# Substitutions in a nanobody against a Flavonifractor PH domain-containing protein

The target was a PH domain-containing protein from Flavonifractor: MAEAFRPLRTAQDMYDYCKTFQMGTGTFKSWSVKHLSVIEDEVKPNEYILTVFIGICNGFNSAYAITSERIIIAQKNLIGSKVRSISLKFINDISLRKDLLHGYIQVDTMKEQFTVSVLRNCADNIYECIHTALKMAEELSSTKNQTIAAPSAADEIAKFKQLLDNGAITQDEFDAKKRQLLGI

The starting nanobody, numbered sequentially along the chain: QVQLVESGGGPVEAGGSLRLSCAASGRTSRILYLAWFRQAPGKEREFLSVLNVGGSSASIADSVKGRFTMSRDPAKITVYLQMNGLKPEDTAVYYCAAYRLVLDSGGNIVQGFVDWGQGTQVTVSS

Predicted starting complex, target first:
């Protein structure tokens, strides 16, 4: 995994990520790749996985991804797959409790509450990565909204302002393009 | 943008120890992980260890497990690689790298080891 500089998107990329960064229950079997493939199939083209881990909830191993938009919870079993998601906007709290052998990541949302068990030695890292991912998702949502509307538009407006100042376009042409770039 | 500076390399006799340091500066709030790599002459860059800058956990490559230990300074974005029982085959340039998210030119969010230090030479004599 260490040398890829690309989206965290394929099941193999997520598996290598989990092994490299200790994001799970301590043992990463080939079946974990099957849970991650459900996440790969679920993620939208313009949606980005920020972190991912393997954990146990109600006795079942599942893959958990924090994306730019939501938490995706995915499981592959012998007869099919299960996937559900929770928008990041609906997260009330994520907390960590540990006992001798396990960490318990408690997820409280407007829709549901659940607890994910992970290996104690992995728990602090997973907990920190979840909170870092949530913070980054908030920053990226704010930046993406502003970048799509403001910085990208601002760069184009500045370019067209130069053309106006040089006489290459009229004020009316500049104003029309400015309105188009700003979506008004 | 992140700047990484390694230090602590140098010559050492086989069986000896060295402690490498990597200090991060700049926009460090976007760093998810810091890692150590090495590259011996004529070989590809080899992953050694990684930790989350907000946490204390570390992953160590099997090739150096039991001899190398990664740690961090909680007060700074600084990580260390403690190298014990050094062997001539450990001779390499050692690099610090930062793993973070990047917005690419197509508007995609990618991630990986984006920032690299210039490296510090470790030379282990027999």
């Amino acid at each position: 995994m260490a040398e890829a500089f690309r989206p965290l998107r394929t099941a193999q990329d997520m598996y290598d990520y989990c092994k490299t960064f200790q994001m799970g229950t301590g043992t990463f079997k080939s079946w974990s790749v099957k849970h991650l493939s459900v996440i790969e199939d679920e993620v939208k083209p313009n949606e980005y996985i920020l972190t991912v881990f393997i954990g146990i909830c109600n006795g079942f191993n599942s893959a958990y991804a924090i994306t730019s938009e939501r938490i995706i919870i995915a499981q592959k079993n012998l007869i099919g797959s299960k996937v559900r998601s929770i928008s990041l906007k609906f997260i009330n709290d994520i907390s960590l409790r540990k006992d001798l052998l396990h960490g318990y990541i408690q997820v409280d949302t407007m829709k549901e509450q659940f607890t994910v068990s992970v290996l104690r030695n992995c728990a602090d890292n997973i907990y920190e990565c979840i909170h870092t991912a949530l913070k980054m998702a908030e920053e990226l949502s704010s930046t993406k909204n502003q970048t799509i509307a403001a910085p990208s538009a601002a760069d184009e407006i500045a370019k067209f302002k130069q053309l106006l100042d040089n006489g290459a376009i009229t004020q009316d042409e500049f104003d029309a393009k400015k309105r188009q770039l700003l979506g008004i | 943008q992140v700047q990484l500076v390694e230090s602590g390399g140098g010559p050492v006799e086989a069986g000896g120890s060295l402690r490498l340091s990597c200090a991060a500066s700049g926009r460090t709030s976007r760093i998810l992980y810091l890692a150590w790599f090495r590259q011996a002459p004529g070989k590809e860059r080899e992953f050694l260890s990684v930790l989350n800058v907000g946490g204390s956990s570390a992953s160590i490559a099997d090739s150096v497990k039991g001899r190398f230990t990664m740690s961090r300074d909680p007060a700074k974005i600084t990580v260390y690689l403690q190298m014990n029982g050094l062997k001539p085959e450990d001779t390499a340039v050692y690099y610090c790298a930062a793993y973070r998210l990047v917005l690419d030119s197509g508007g995609n969010i990618v991630q990986g080891f984006v920032d690299w230090g210039q490296g510090t030479q470790v030379t282990v004599s027999s």

All structures and binding effects described here were computed, and none was measured experimentally.

1. Y33F, in the binder's CDR1, strengthened the modelled interaction. The tyrosine had hydrogen-bonded to target Y17 while its ring lay against Y17, F21 and C129. Phenylalanine gave up the bond but kept the ring contacts, suggesting that this largely hydrophobic patch had little use for the hydroxyl. The substitution was kept.

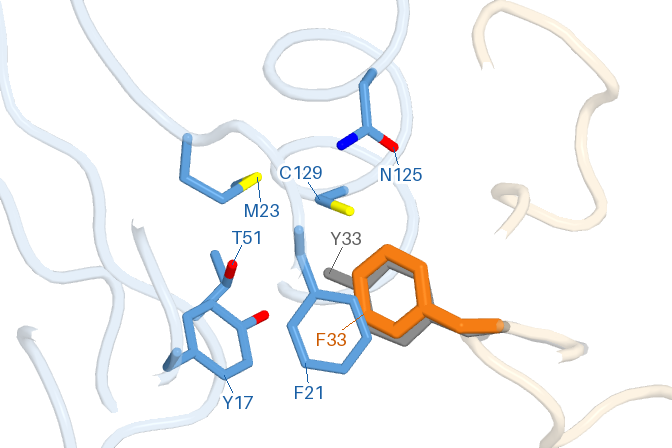
Y33F near target Y17, F21 and C129, with the old side chain gray, the new one orange and target residues blue. Throughout, dashed lines are the polar contacts of just the one model drawn; the discussion ignores those that don't recur across predictions.

2. With L32F/G106Y, the modelled interface improved, and both substitutions were carried forward. In CDR1, L32 had rested on target T132; in a shifted pose, the larger phenylalanine also reached helix residues C129 and A133. Position 106 in CDR3 made no lasting target contact before or after. The wider nonpolar coverage at 32 was the likelier explanation, although the two were not separated.

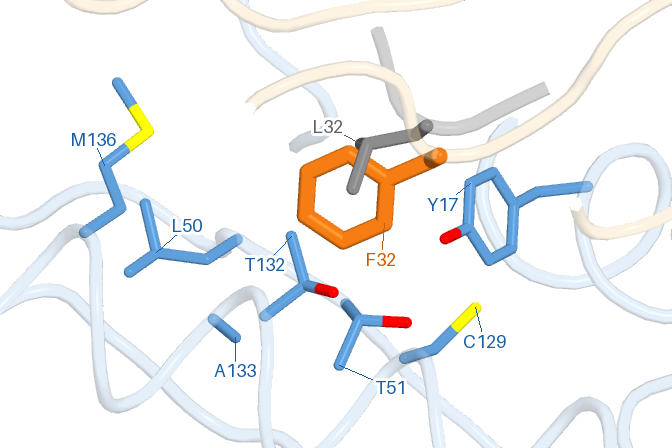
L32F with target C129, T132, A133 and M136.

3. F32S/Y99I was predicted to be strongly deleterious and was discarded. Binder F32 had covered target C129, T132 and A133, and Y99 in CDR3 had lain against target Y17 and F21. With both rings gone, the nanobody could not be placed reliably, and either loss might have been responsible.

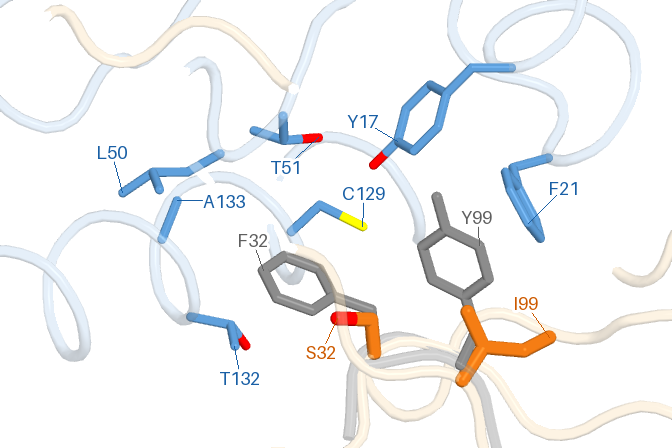
F32S/Y99I laid onto the earlier pose, with target Y17, F21, C129 and T132.

4. The modelled interaction became much weaker with S29D/L101Y, which was dropped. Position 29 in CDR1 only grazed target T132 and K135 with either side chain, and Y101 in CDR3 met target L50 and M136 as the leucine had. The binder moved, however: its R27 gained a salt bridge to target E139, while its S59 lost hold of target T20 and Q22. The bulkier tyrosine may have forced the movement, but it was not tested alone.

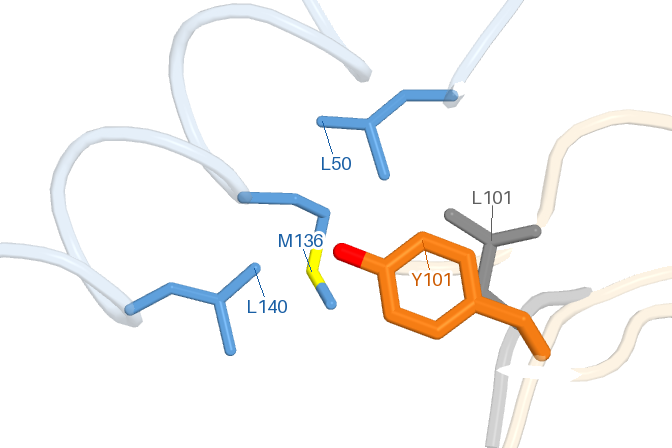
L101Y with target L50, M136 and L140, the old binder laid onto the new pose.

5. On introducing N52K/F113L, the modelled interface deteriorated sharply, and the pair was rejected. N52 in CDR2 had sat against target N125, and F113 in CDR3 against target F21. The variant had no dependable binding arrangement, so the cost of a long, charged lysine could not be distinguished from that of a missing ring.

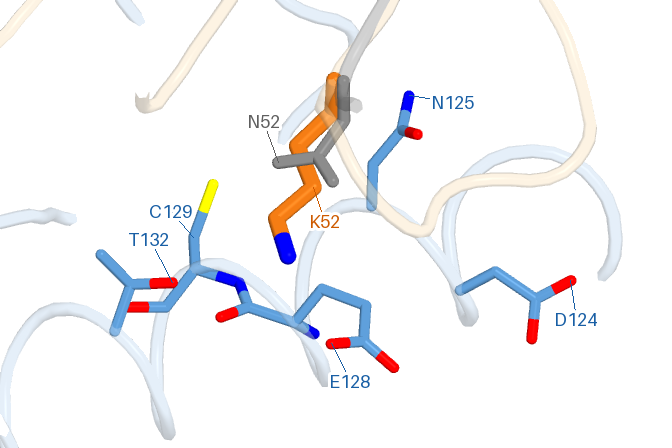
N52K laid onto the earlier pose, with target D124, N125 and E128.

6. R30I/G54R was predicted to be beneficial and became the best design so far. In CDR1, R30 had formed a salt bridge with target E139; isoleucine instead met the hydrophobic M136, and binder R27 took over the bridge. In CDR2, R54 lay along target E128, which glycine had scarcely reached, and binder S56 gained contact with target D124. Added nonpolar contact and a positive charge beside an acidic stretch could both have helped.

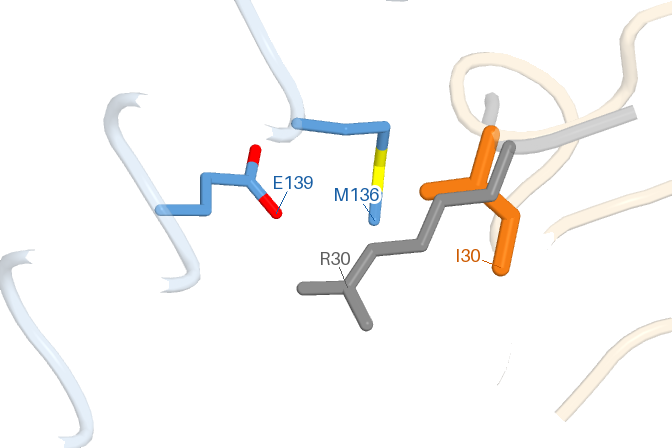
R30I with target M136 and E139.

7. Y99H/G112S, both in CDR3, weakened the modelled interaction and was not kept. The smaller, more polar histidine still met target Y17 and F21, and S112 touched target P7 where glycine had only brushed F5. As the binder repositioned, it made some new contacts, but its N108 lost a hydrogen bond to target Y48 and its V110 left target F5 and R6. Either substitution could have unsettled the loop.

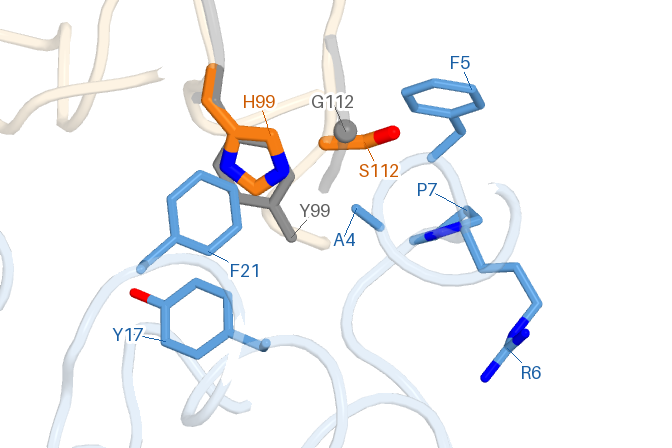
Y99H/G112S with target F5, P7, Y17 and F21, the old binder laid onto the new pose.

8. For N52L alone, the predicted effect was strongly deleterious, so asparagine stayed. Leucine kept the contact with target N125 and added C129, but the pose changed: binder V50 left target T20, and binder S56 lost its hydrogen bond to target D124. A compact polar residue apparently seated CDR2 better than a branched hydrophobic one.

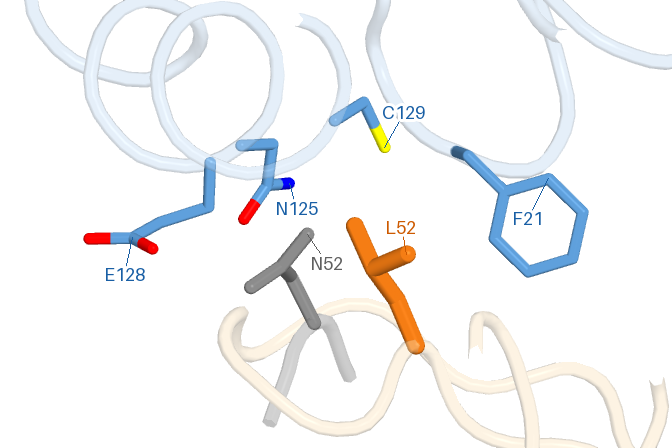
N52L with target F21, N125, E128 and C129.

9. V50Y in CDR2 made the modelled interaction much weaker and was discarded. Valine had fitted against target T20 and F21; tyrosine stayed on F21 and hydrogen-bonded to its backbone. The binder was displaced, though, separating its F33 from target Y17 and breaking the backbone bond from its S59 to target Q22. The ring was probably too large for this site.

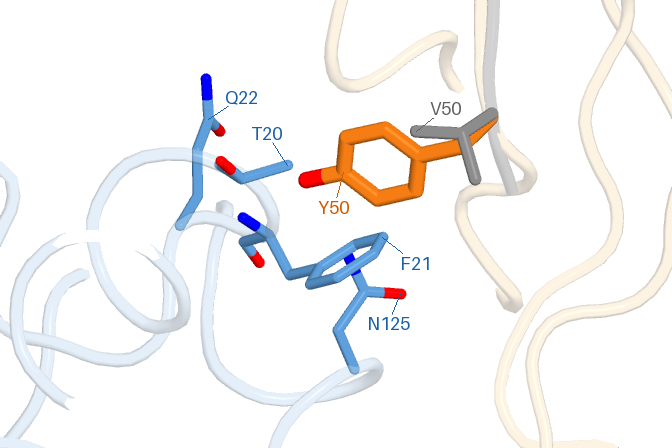
V50Y with target T20, F21 and Q22, the old binder laid onto the new pose.

10. The modelled interface deteriorated with F32Y/S56H, and neither substitution was retained. Y32 hydrogen-bonded to the backbone of target L50 and stayed on C129 and T132, but lost A133. H56 kept serine's hydrogen bond to target D124 without its close packing, and binder S59 lost its backbone bond to target Q22. The new bond evidently did not make up for these changes, whichever substitution caused them.

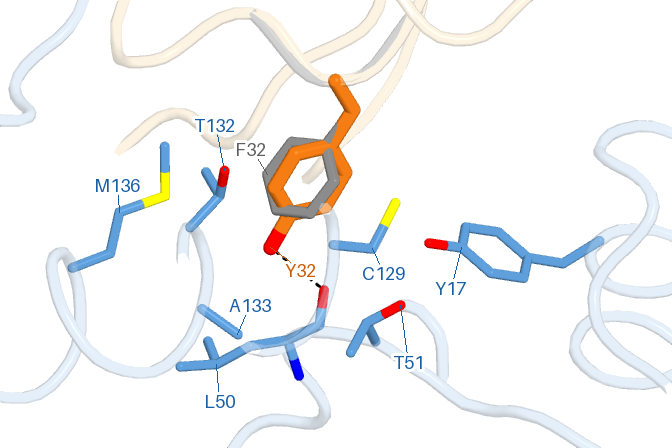
F32Y with target L50, C129, T132 and A133, the old binder laid onto the new pose.

11. Y99G/Q111N, in CDR3, was predicted to be highly deleterious and was set aside. Glycine removed the ring that had met target Y17 and F21. Q111 had paired backbones with target R6, touched L8 and hydrogen-bonded to the backbone of I49, a reach that the shorter asparagine might lack. No trustworthy complex emerged to show which mattered.

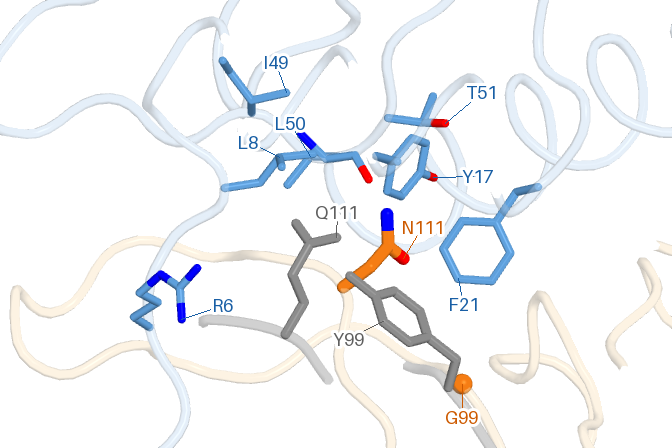
Y99G/Q111N laid onto the earlier pose, with target R6, L8, Y17, F21 and I49.

12. With F32N, the modelled interaction grew weaker, so phenylalanine remained. Asparagine hydrogen-bonded to target T132 but gave up the ring's packing across C129, T132 and A133. Although new contacts formed with target N125, binder R27, I30 and F33 came away from target E139, M136 and Y17, respectively. The ring at 32 thus seemed to hold much of CDR1 in position.

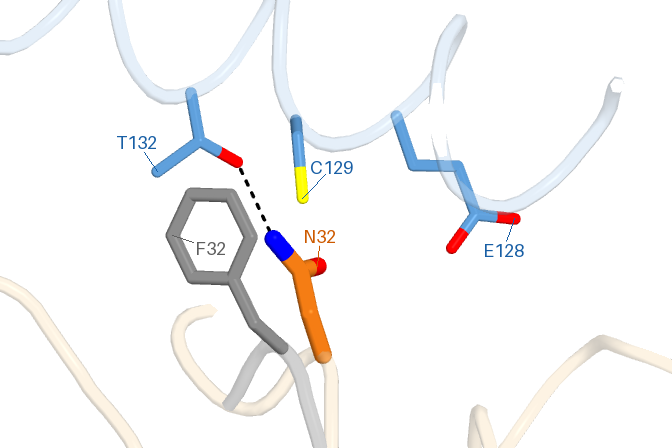
F32N with target E128, C129 and T132, the old binder laid onto the new pose.

13. F32V/R54N caused a large deterioration of the modelled interface and was rejected. Valine hardly reached target T132, while N54 still touched target E128 but without a complementary charge. The binder shifted and lost the same R27, I30 and F33 contacts as in the previous step. This suggested that position 32 needed size as well as hydrophobicity, though R54N may have added to the cost.

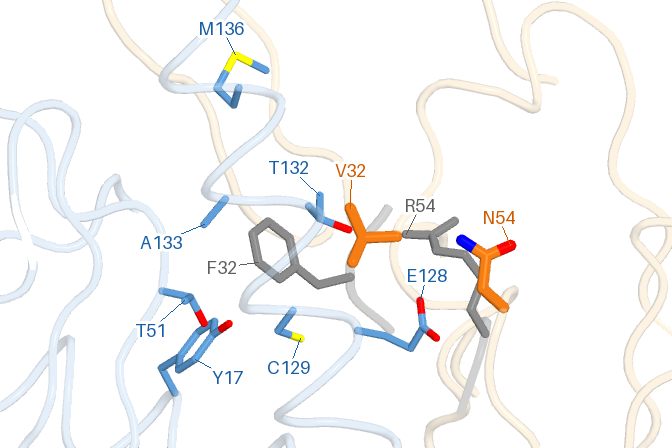
F32V/R54N with target E128, C129, T132 and A133.

14. By itself, Y99G was predicted to be severely deleterious and was not adopted. With no side chain at 99 to meet target Y17 and F21, the nanobody found no convincing placement. This substitution was therefore enough to account for step 11, leaving the effect of Q111N unknown.

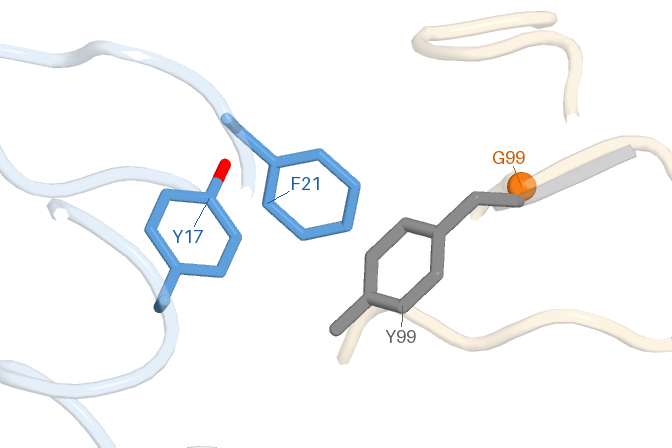
Y99G laid onto the earlier pose, with target Y17 and F21.

15. The modelled interaction weakened greatly with Y99N, and tyrosine was retained. Asparagine lost target Y17 and only skimmed F21. Binder Q111 gained a hydrogen bond to the backbone of target L50, but binder V50, N108 and V110 lost contacts with target T20, Y48 and F5, respectively. A small amide apparently could not replace a broad ring against the target's aromatic pair.

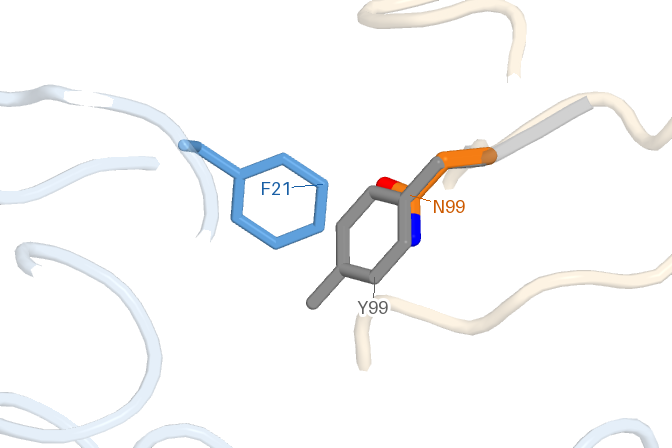
Y99N with target F21, the old binder laid onto the new pose.

16. Under F33N/Q111N, the modelled interface deteriorated badly, and the pair was dropped. It removed the binder ring that had lain on target Y17, F21 and C129, and shortened the glutamine residue that had engaged target R6, L8 and I49. The binding mode became too uncertain to read contacts from, and neither substitution could be singled out.

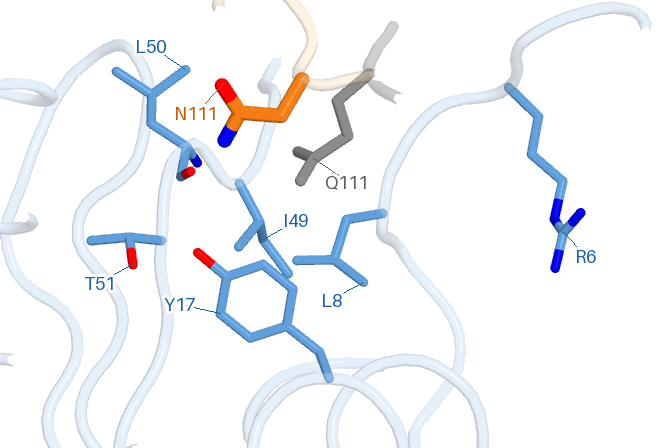
Q111N laid onto the earlier pose, with target R6, L8 and I49.

17. S59P, in CDR2, was predicted to be deleterious and was not kept. Serine had hydrogen-bonded to the backbone of target T20 and, through its own backbone, to Q22. Proline, which has neither a hydroxyl nor a backbone NH, merely rested against Q22. The lost bonds probably explained the result.

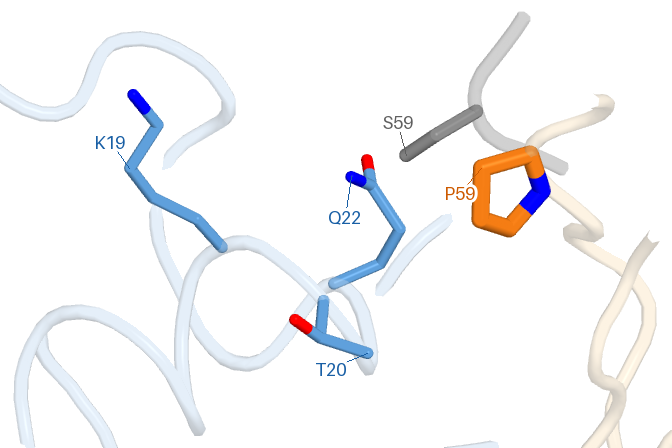
S59P with target K19, T20 and Q22.

The best design overall came from step 6 and carried R30I/L32F/Y33F/G54R/G106Y. Its modelled interaction was much stronger than that of the starting nanobody, and its interface was predicted with confidence.

Its sequence was: QVQLVESGGGPVEAGGSLRLSCAASGRTSIIFFLAWFRQAPGKEREFLSVLNVRGSSASIADSVKGRFTMSRDPAKITVYLQMNGLKPEDTAVYYCAAYRLVLDSYGNIVQGFVDWGQGTQVTVSS

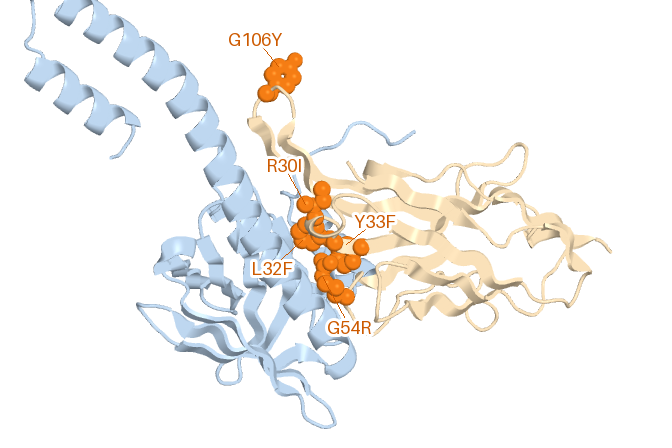
The final complex, with the target pale blue, the binder pale orange and side chains that differ from the start as orange spheres.

For this target, the predictions favor a core of aromatic binder residues: F33 and Y99 against target Y17 and F21, and F32 across target C129, T132 and A133. Around it they favor a small hydrophobic V50 beside target T20 and F21, a compact polar N52 at target N125, and S59 bonding to the target's T20–Q22 segment. Binder I30 on target M136 and R54 beside target E128 are favored as a pair, with binder R27 bridging to target E139. CDR3 also contacts target F5–L8 and Y48–L50, notably through Q111, although those contacts were not tested individually.

The predictions argue against small residues at binder positions 32 and 99, a bulky ring at 50, leucine at 52 and proline at 59. They also discourage trading well-fitted packing for a hydrogen bond: new bonds from positions 32 and 50 came with weaker modelled interactions, whereas removing the hydroxyl at 33 gave a stronger one.